# A helical minibinder against PTS lactose transporter subunit IIB

The starting design was a 64-residue minibinder that sat mainly through its second and third helices on its target, PTS lactose transporter subunit IIB from Bacillales. Nothing was assayed: all structures and effects on binding were computed.

Target sequence: MKKIMVVCGNGLGSSFIMEINVKKALTEMGKTAEVDHTDLASARTVQADIYIGAADIMGQLDDGSRAIVTLENMMSIPEITSKLQPHLA

Starting design: SNMSDPEKLRLIRRLIPEVRRKLIENGYSPDVIGETVSKIYKFVREGLLDDALAFIYDALDFLN

Co-folded model of the target and the binder:
Amino acid sequence: MKKIMVVCGNGLGSSFIMEINVKKALTEMGKTAEVDHTDLASARTVQADIYIGAADIMGQLDDGSRAIVTLENMMSIPEITSKLQPHLA
Amino acid sequence: SNMSDPEKLRLIRRLIPEVRRKLIENGYSPDVIGETVSKIYKFVREGLLDDALAFIYDALDFLN
Repeated sequence: MKKIMVVCGNGLGSSFIMEINVKKALTEMGKTAEVDHTDLASARTVQADIYIGAADIMGQLDDGSRAIVTLENMMSIPEITSKLQPHLA
Repeated sequence: SNMSDPEKLRLIRRLIPEVRRKLIENGYSPDVIGETVSKIYKFVREGLLDDALAFIYDALDFLN
């Protein structure tokens, strides 16, 4: 089972809501994955299969060793679905 | 900080309806709204009023 990590800067409420959005996208895709959230500093050391977040956060995390999904609109379930699809099937 | 605990509590209580409204506007279910508000009140019960406010403001900014 894949692990998806939602990465926000220092956000608490935004991370919580974004995790909900990712879970909703998975349900609409008929997929199962472990979903969690973390801040950017912790993301550098935790292990996950997919890292998802906004461009400014993902740009700081992306060193070529991780599967990075960059969202333009973190509130768009269609965008989340379309960008996660290649990593889940 | 400049704000007393009673002032923080009053602000938190005033902002919770705003969080609820923004969640409704963005199409979130009553279950999600309840979960979010419960998280805020958990901070309040633990005496973590600054954490509650930080959570609220971050959520409102995200839900803009």

On binder helix 3, Asp58 hydrogen-bonded to the start of a target helix at Leu12, Gly13 and Ser14. Binder Phe55 and Phe62 covered largely nonpolar surface nearby. Helix 2 lay against target Phe16 and Ile20, while Tyr28, in the preceding binder loop, hydrogen-bonded to target Asn21. Each round edited the current lead, initially this design.

## Helix 3 and the loop

In round 1, p.Leu63Tyr sent computed binding sharply down. Binder Leu63 had rested on target Ile17, whereas the tyrosine variant could not be placed reliably. The larger, more polar ring may not have fitted, though no dependable contacts were available to confirm this.

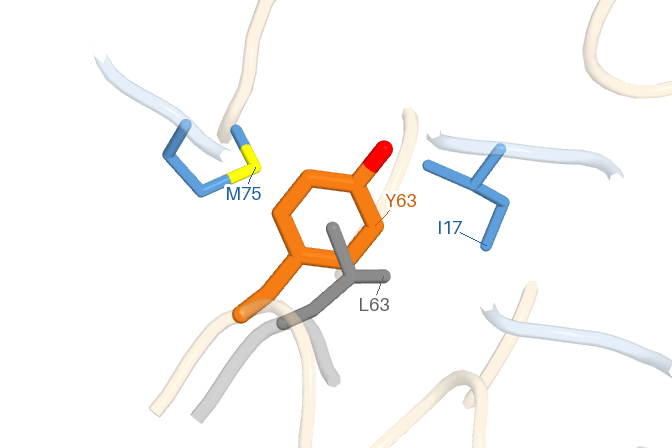
The p.Leu63Tyr edit, with the old side chain gray, the new one orange, and target Ile17 and Met75 blue. The close-ups each come from a single predicted structure, whose polar contacts are dashed; the discussion ignores those that don't recur across predictions.

Predicted affinity was much lower with p.Asp58Met in round 2. Aspartate had hydrogen-bonded to the target backbone and Ser14; with methionine, the binder's placement became uncertain. The first turn of a helix exposes backbone NH groups that suit a carboxylate, and nonpolar methionine probably could not satisfy them.

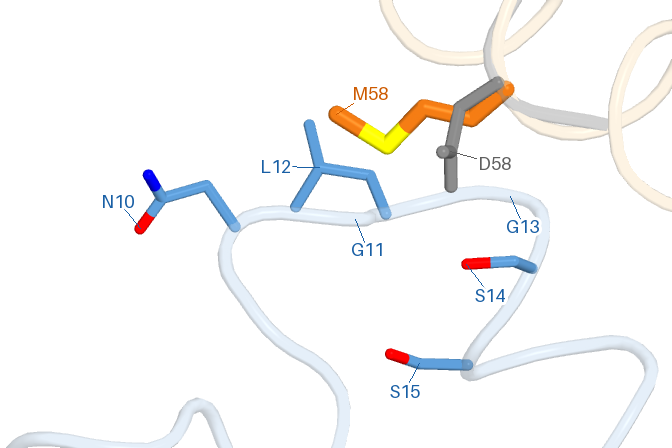
The p.Asp58Met variant laid onto the earlier pose, beside target Asn10 through Ser15.

Round 3, p.Tyr28Gln, left computed binding about level, and the edit was not kept. Glutamine preserved the hydrogen bond to target Asn21 and the contact with Met75. It gave up target Ile17, but binder Leu23 and Thr36 now met that residue, perhaps compensating for the missing ring.

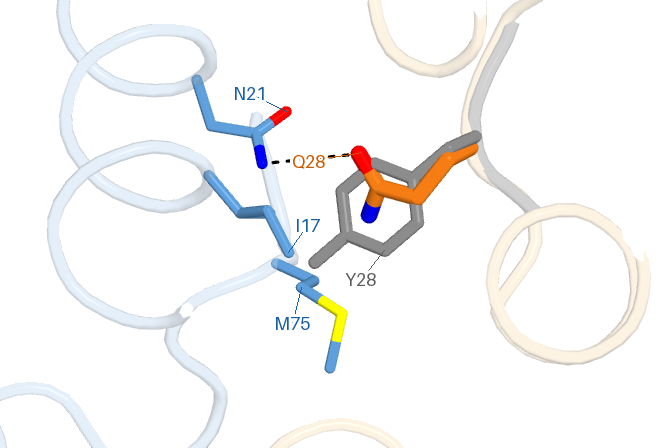
The p.Tyr28Gln edit near target Ile17, Asn21 and Met75, with the old binder laid onto the new pose.

## Around target Phe16 and Ile17

With p.Lys39Thr in round 4, predicted affinity was higher, and the variant became the current lead. Lysine had made no lasting target contact, and threonine only grazed target Phe16. Elsewhere, binder Asp58 gained contact with target Asn10 and a hydrogen bond to the Gly11 backbone, so the benefit may have been indirect.

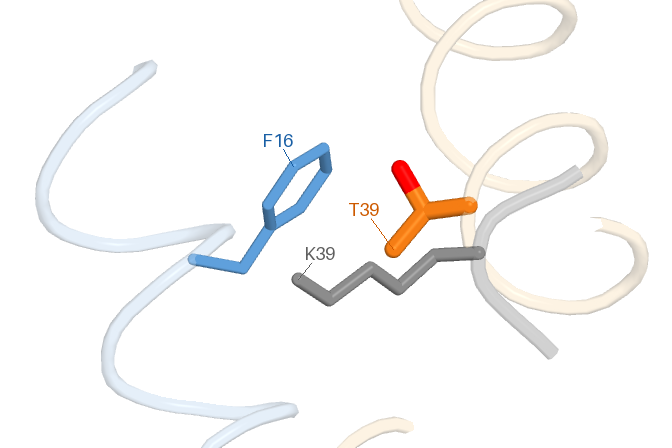
The p.Lys39Thr edit beside target Phe16.

Computed binding went up with p.Ala59Ile in round 5, and this edit was also carried forward. Alanine had touched only target Gly13; isoleucine reached Ile17 as well, while binder Leu63 switched from target Ile17 to Met75. The larger hydrophobic side chain plausibly filled space beside the glycine, which has no side chain to occupy it.

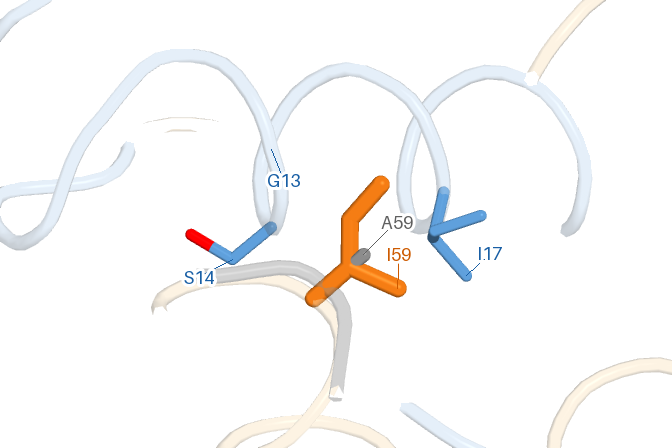
The p.Ala59Ile edit with target Gly13, Ser14 and Ile17.

In round 6, p.Glu35Asp made little difference to predicted affinity and was set aside. Glutamate had leaned on target Phe16, which the shorter aspartate scarcely reached. That contact apparently contributed little.

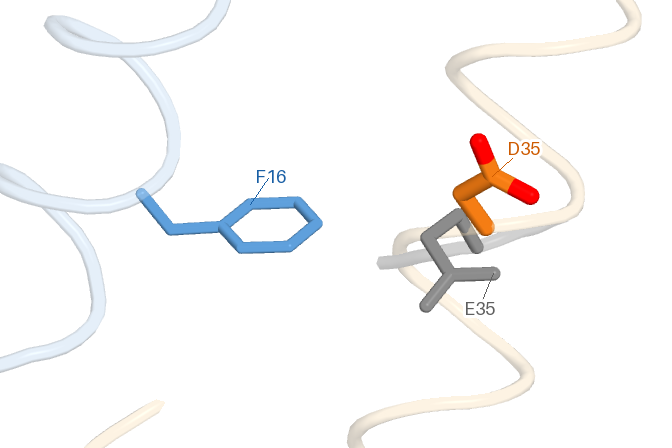
The p.Glu35Asp edit next to target Phe16.

## Around target Ile20 and Asn21

Round 7's p.Val32Leu was expected to reduce affinity greatly. Both valine and leucine lay against target Ile20, so the contacts did not explain the loss. Even an exchange between similar hydrophobic residues could be costly.

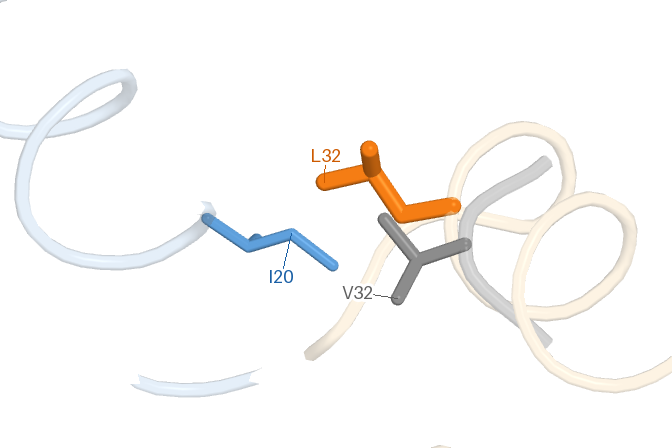
The p.Val32Leu edit beside target Ile20.

Computed binding went far down in round 8 with p.Tyr28Leu. Tyrosine had contacted target Ile20 and Met75 and hydrogen-bonded to Asn21; leucine merely brushed these residues and Ile17. Because glutamine had kept that bond and been tolerated in the starting design, a polar group able to reach Asn21 seemed more important than hydrophobicity.

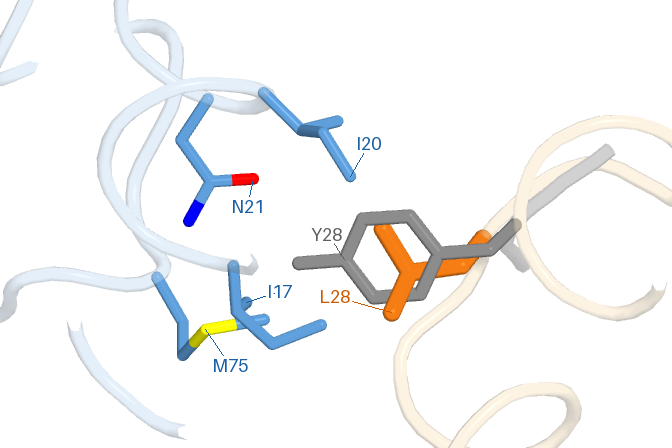
The p.Tyr28Leu edit among target Ile17, Ile20, Asn21 and Met75.

Round 9's p.Val32Glu was expected to enhance affinity, and it joined the current lead. Glutamate retained valine's contact with target Ile20 and added a salt bridge to Lys24. Its methylene groups could cover nonpolar surface while its tip paired with the charge, a likely advantage over both valine and leucine. Meanwhile, binder Thr39 took over from Glu35 against target Phe16.

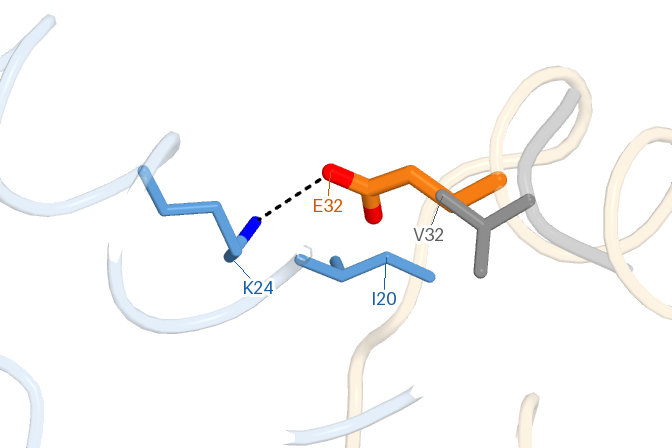
The p.Val32Glu edit with target Ile20 and Lys24.

## Along the target helix

In round 10, predicted affinity was far lower with p.Asp58Thr. Threonine still hydrogen-bonded to the backbone of target Gly13 and Ser14. However, it lost aspartate's bonds to the Gly11 backbone and Ser14 side chain, along with the Asn10 contact. A neutral hydroxyl on a branched side chain appeared to be a poor substitute for the carboxylate.

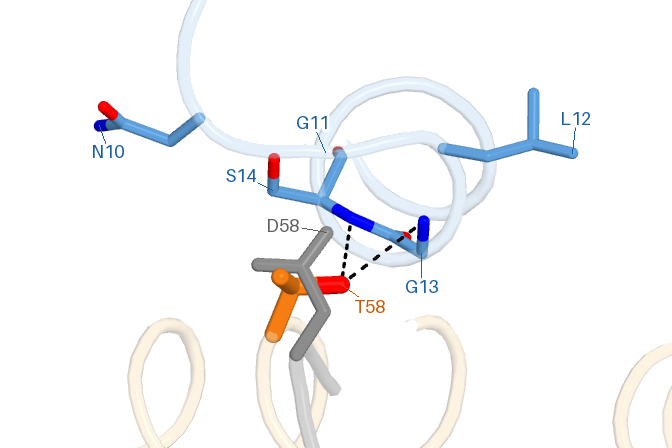
The p.Asp58Thr edit beside target Asn10 through Ser14.

Round 11 brought p.Thr36Tyr, and computed binding dropped steeply. Threonine had sat on target Phe16; tyrosine instead reached Ile17, Ile20 and Met75 and hydrogen-bonded to Asn21. The binder shifted, its Tyr28 losing target Ile17 and Ile20 and its Glu32 losing Ile20. Despite new contacts here and elsewhere, the bulky ring probably displaced a better arrangement.

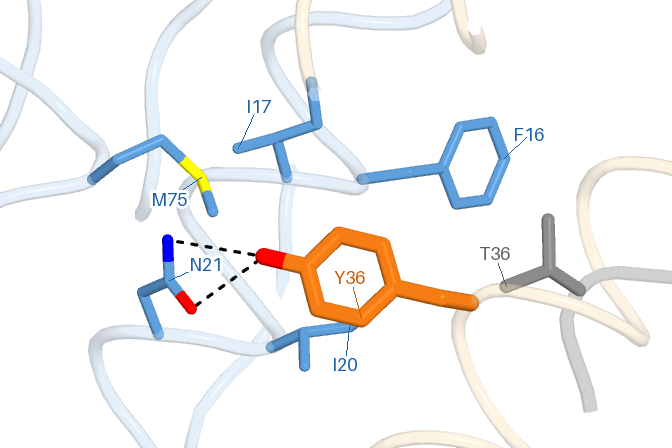
The p.Thr36Tyr edit among target Phe16, Ile17, Ile20, Asn21 and Met75.

Predicted affinity was essentially unchanged by p.Glu35Tyr in round 12, so glutamate stayed. Tyrosine settled against target Phe16, which glutamate by now only skimmed, while binder Tyr28 lost target Ile17. Together with the aspartate result, this suggested a tolerant position.

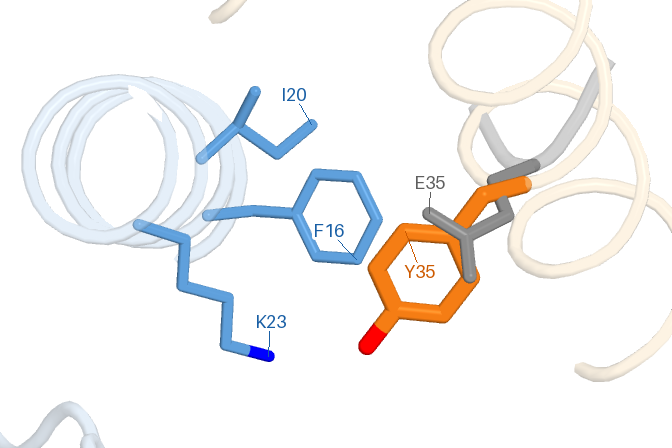
The p.Glu35Tyr edit near target Phe16, Ile20 and Lys23.

## Helix 3, target Ser14 and the methionine patch

Computed binding went down with p.Phe62Gln in round 13. Phenylalanine had spanned target Ser14, Ile17, Met18, Met74 and Met75, whereas glutamine offered only a hydrogen bond to Ser14. That bond presumably could not repay the loss of a ring against flexible, nonpolar methionines.

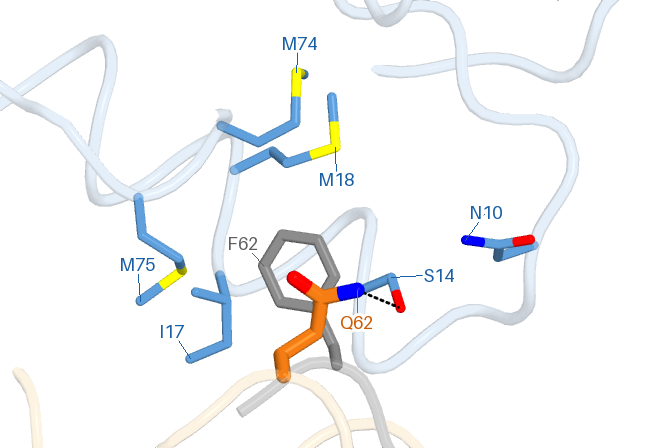
The p.Phe62Gln edit with target Ser14, Ile17, Met18, Met74 and Met75.

In round 14, p.Asp58Ser gave lower predicted affinity. Serine kept the hydrogen bonds to target Gly13 and Ser14 and bonded to the backbone of Asn10 in place of Gly11. Retaining the bond to the Ser14 side chain may explain why it cost less than threonine, while its lack of charge may explain why it trailed aspartate.

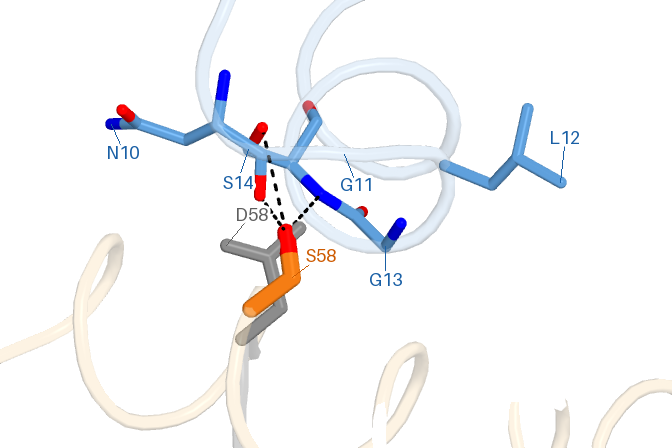
The p.Asp58Ser edit beside target Asn10 through Ser14.

Round 15, p.Leu63Trp, was expected to reduce affinity severely. Leucine had touched target Met75, and tryptophan touched both Met75 and Ile17, so the contacts alone did not account for the result. Taken with the tyrosine variant, it suggested that large aromatic rings fitted this position poorly.

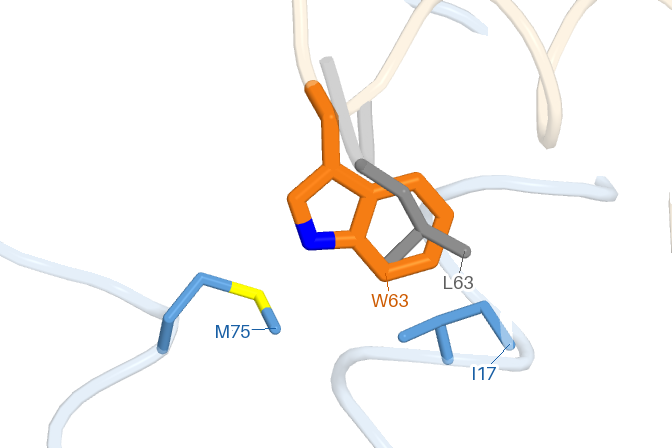
The p.Leu63Trp edit near target Ile17 and Met75.

With p.Phe62Arg in round 16, predicted affinity was much lower. Of the target patch that phenylalanine had covered, arginine kept only Met75, and binder Tyr28, Asp58 and Leu63 also lost contacts. Placing a charge against this nonpolar surface was probably more costly than placing neutral glutamine there.

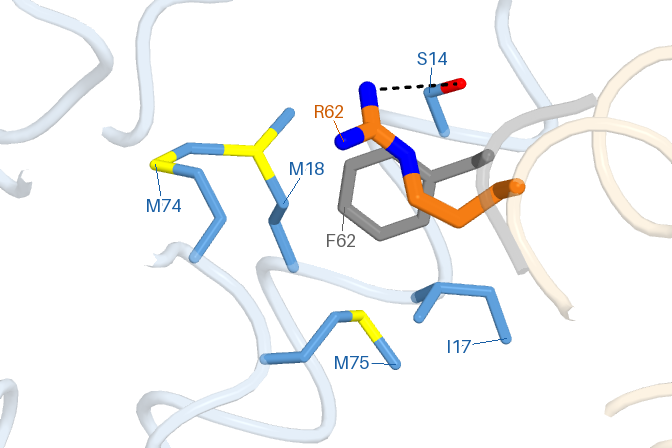
The p.Phe62Arg edit with target Ser14, Ile17, Met18, Met74 and Met75.

## The whole interface

The best design was the current lead from round 9, p.Val32Glu + p.Lys39Thr + p.Ala59Ile. Its predicted affinity was far higher than that of the starting design, and its interface was modelled with confidence.

Final design: SNMSDPEKLRLIRRLIPEVRRKLIENGYSPDEIGETVSTIYKFVREGLLDDALAFIYDILDFLN

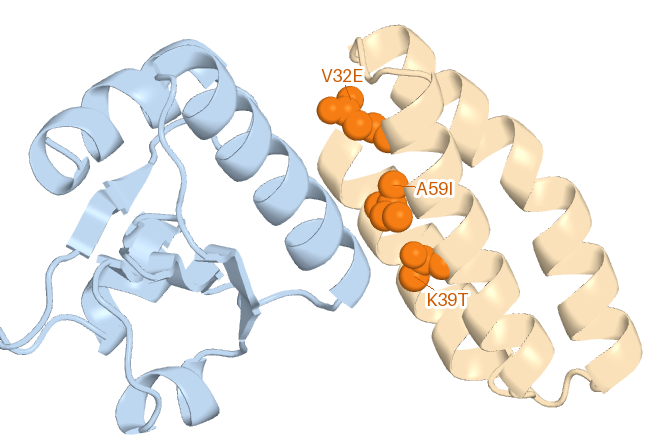
The final complex, with the target pale blue, the binder pale orange, and side chains that differ from the start as orange spheres.

The predictions favored a binder anchored by Asp58 at the start of the target helix and Phe62 on the methionine patch. They also favored a hydrophobic isoleucine at binder position 59, reaching target Ile17, and glutamate at 32, pairing with target Lys24. Binder position 28 appeared to need a hydrogen-bonding partner for target Asn21, and threonine was preferred to lysine at 39. Binder Phe55 covered target Leu12, Gly13 and Phe16 but was never varied, while position 35 tolerated both replacements tried.

On the binder, the predictions argued against bulky aromatics at 36 and 63, leucine at 28 or 32, neutral replacements for Asp58, and polar or charged replacements for Phe62.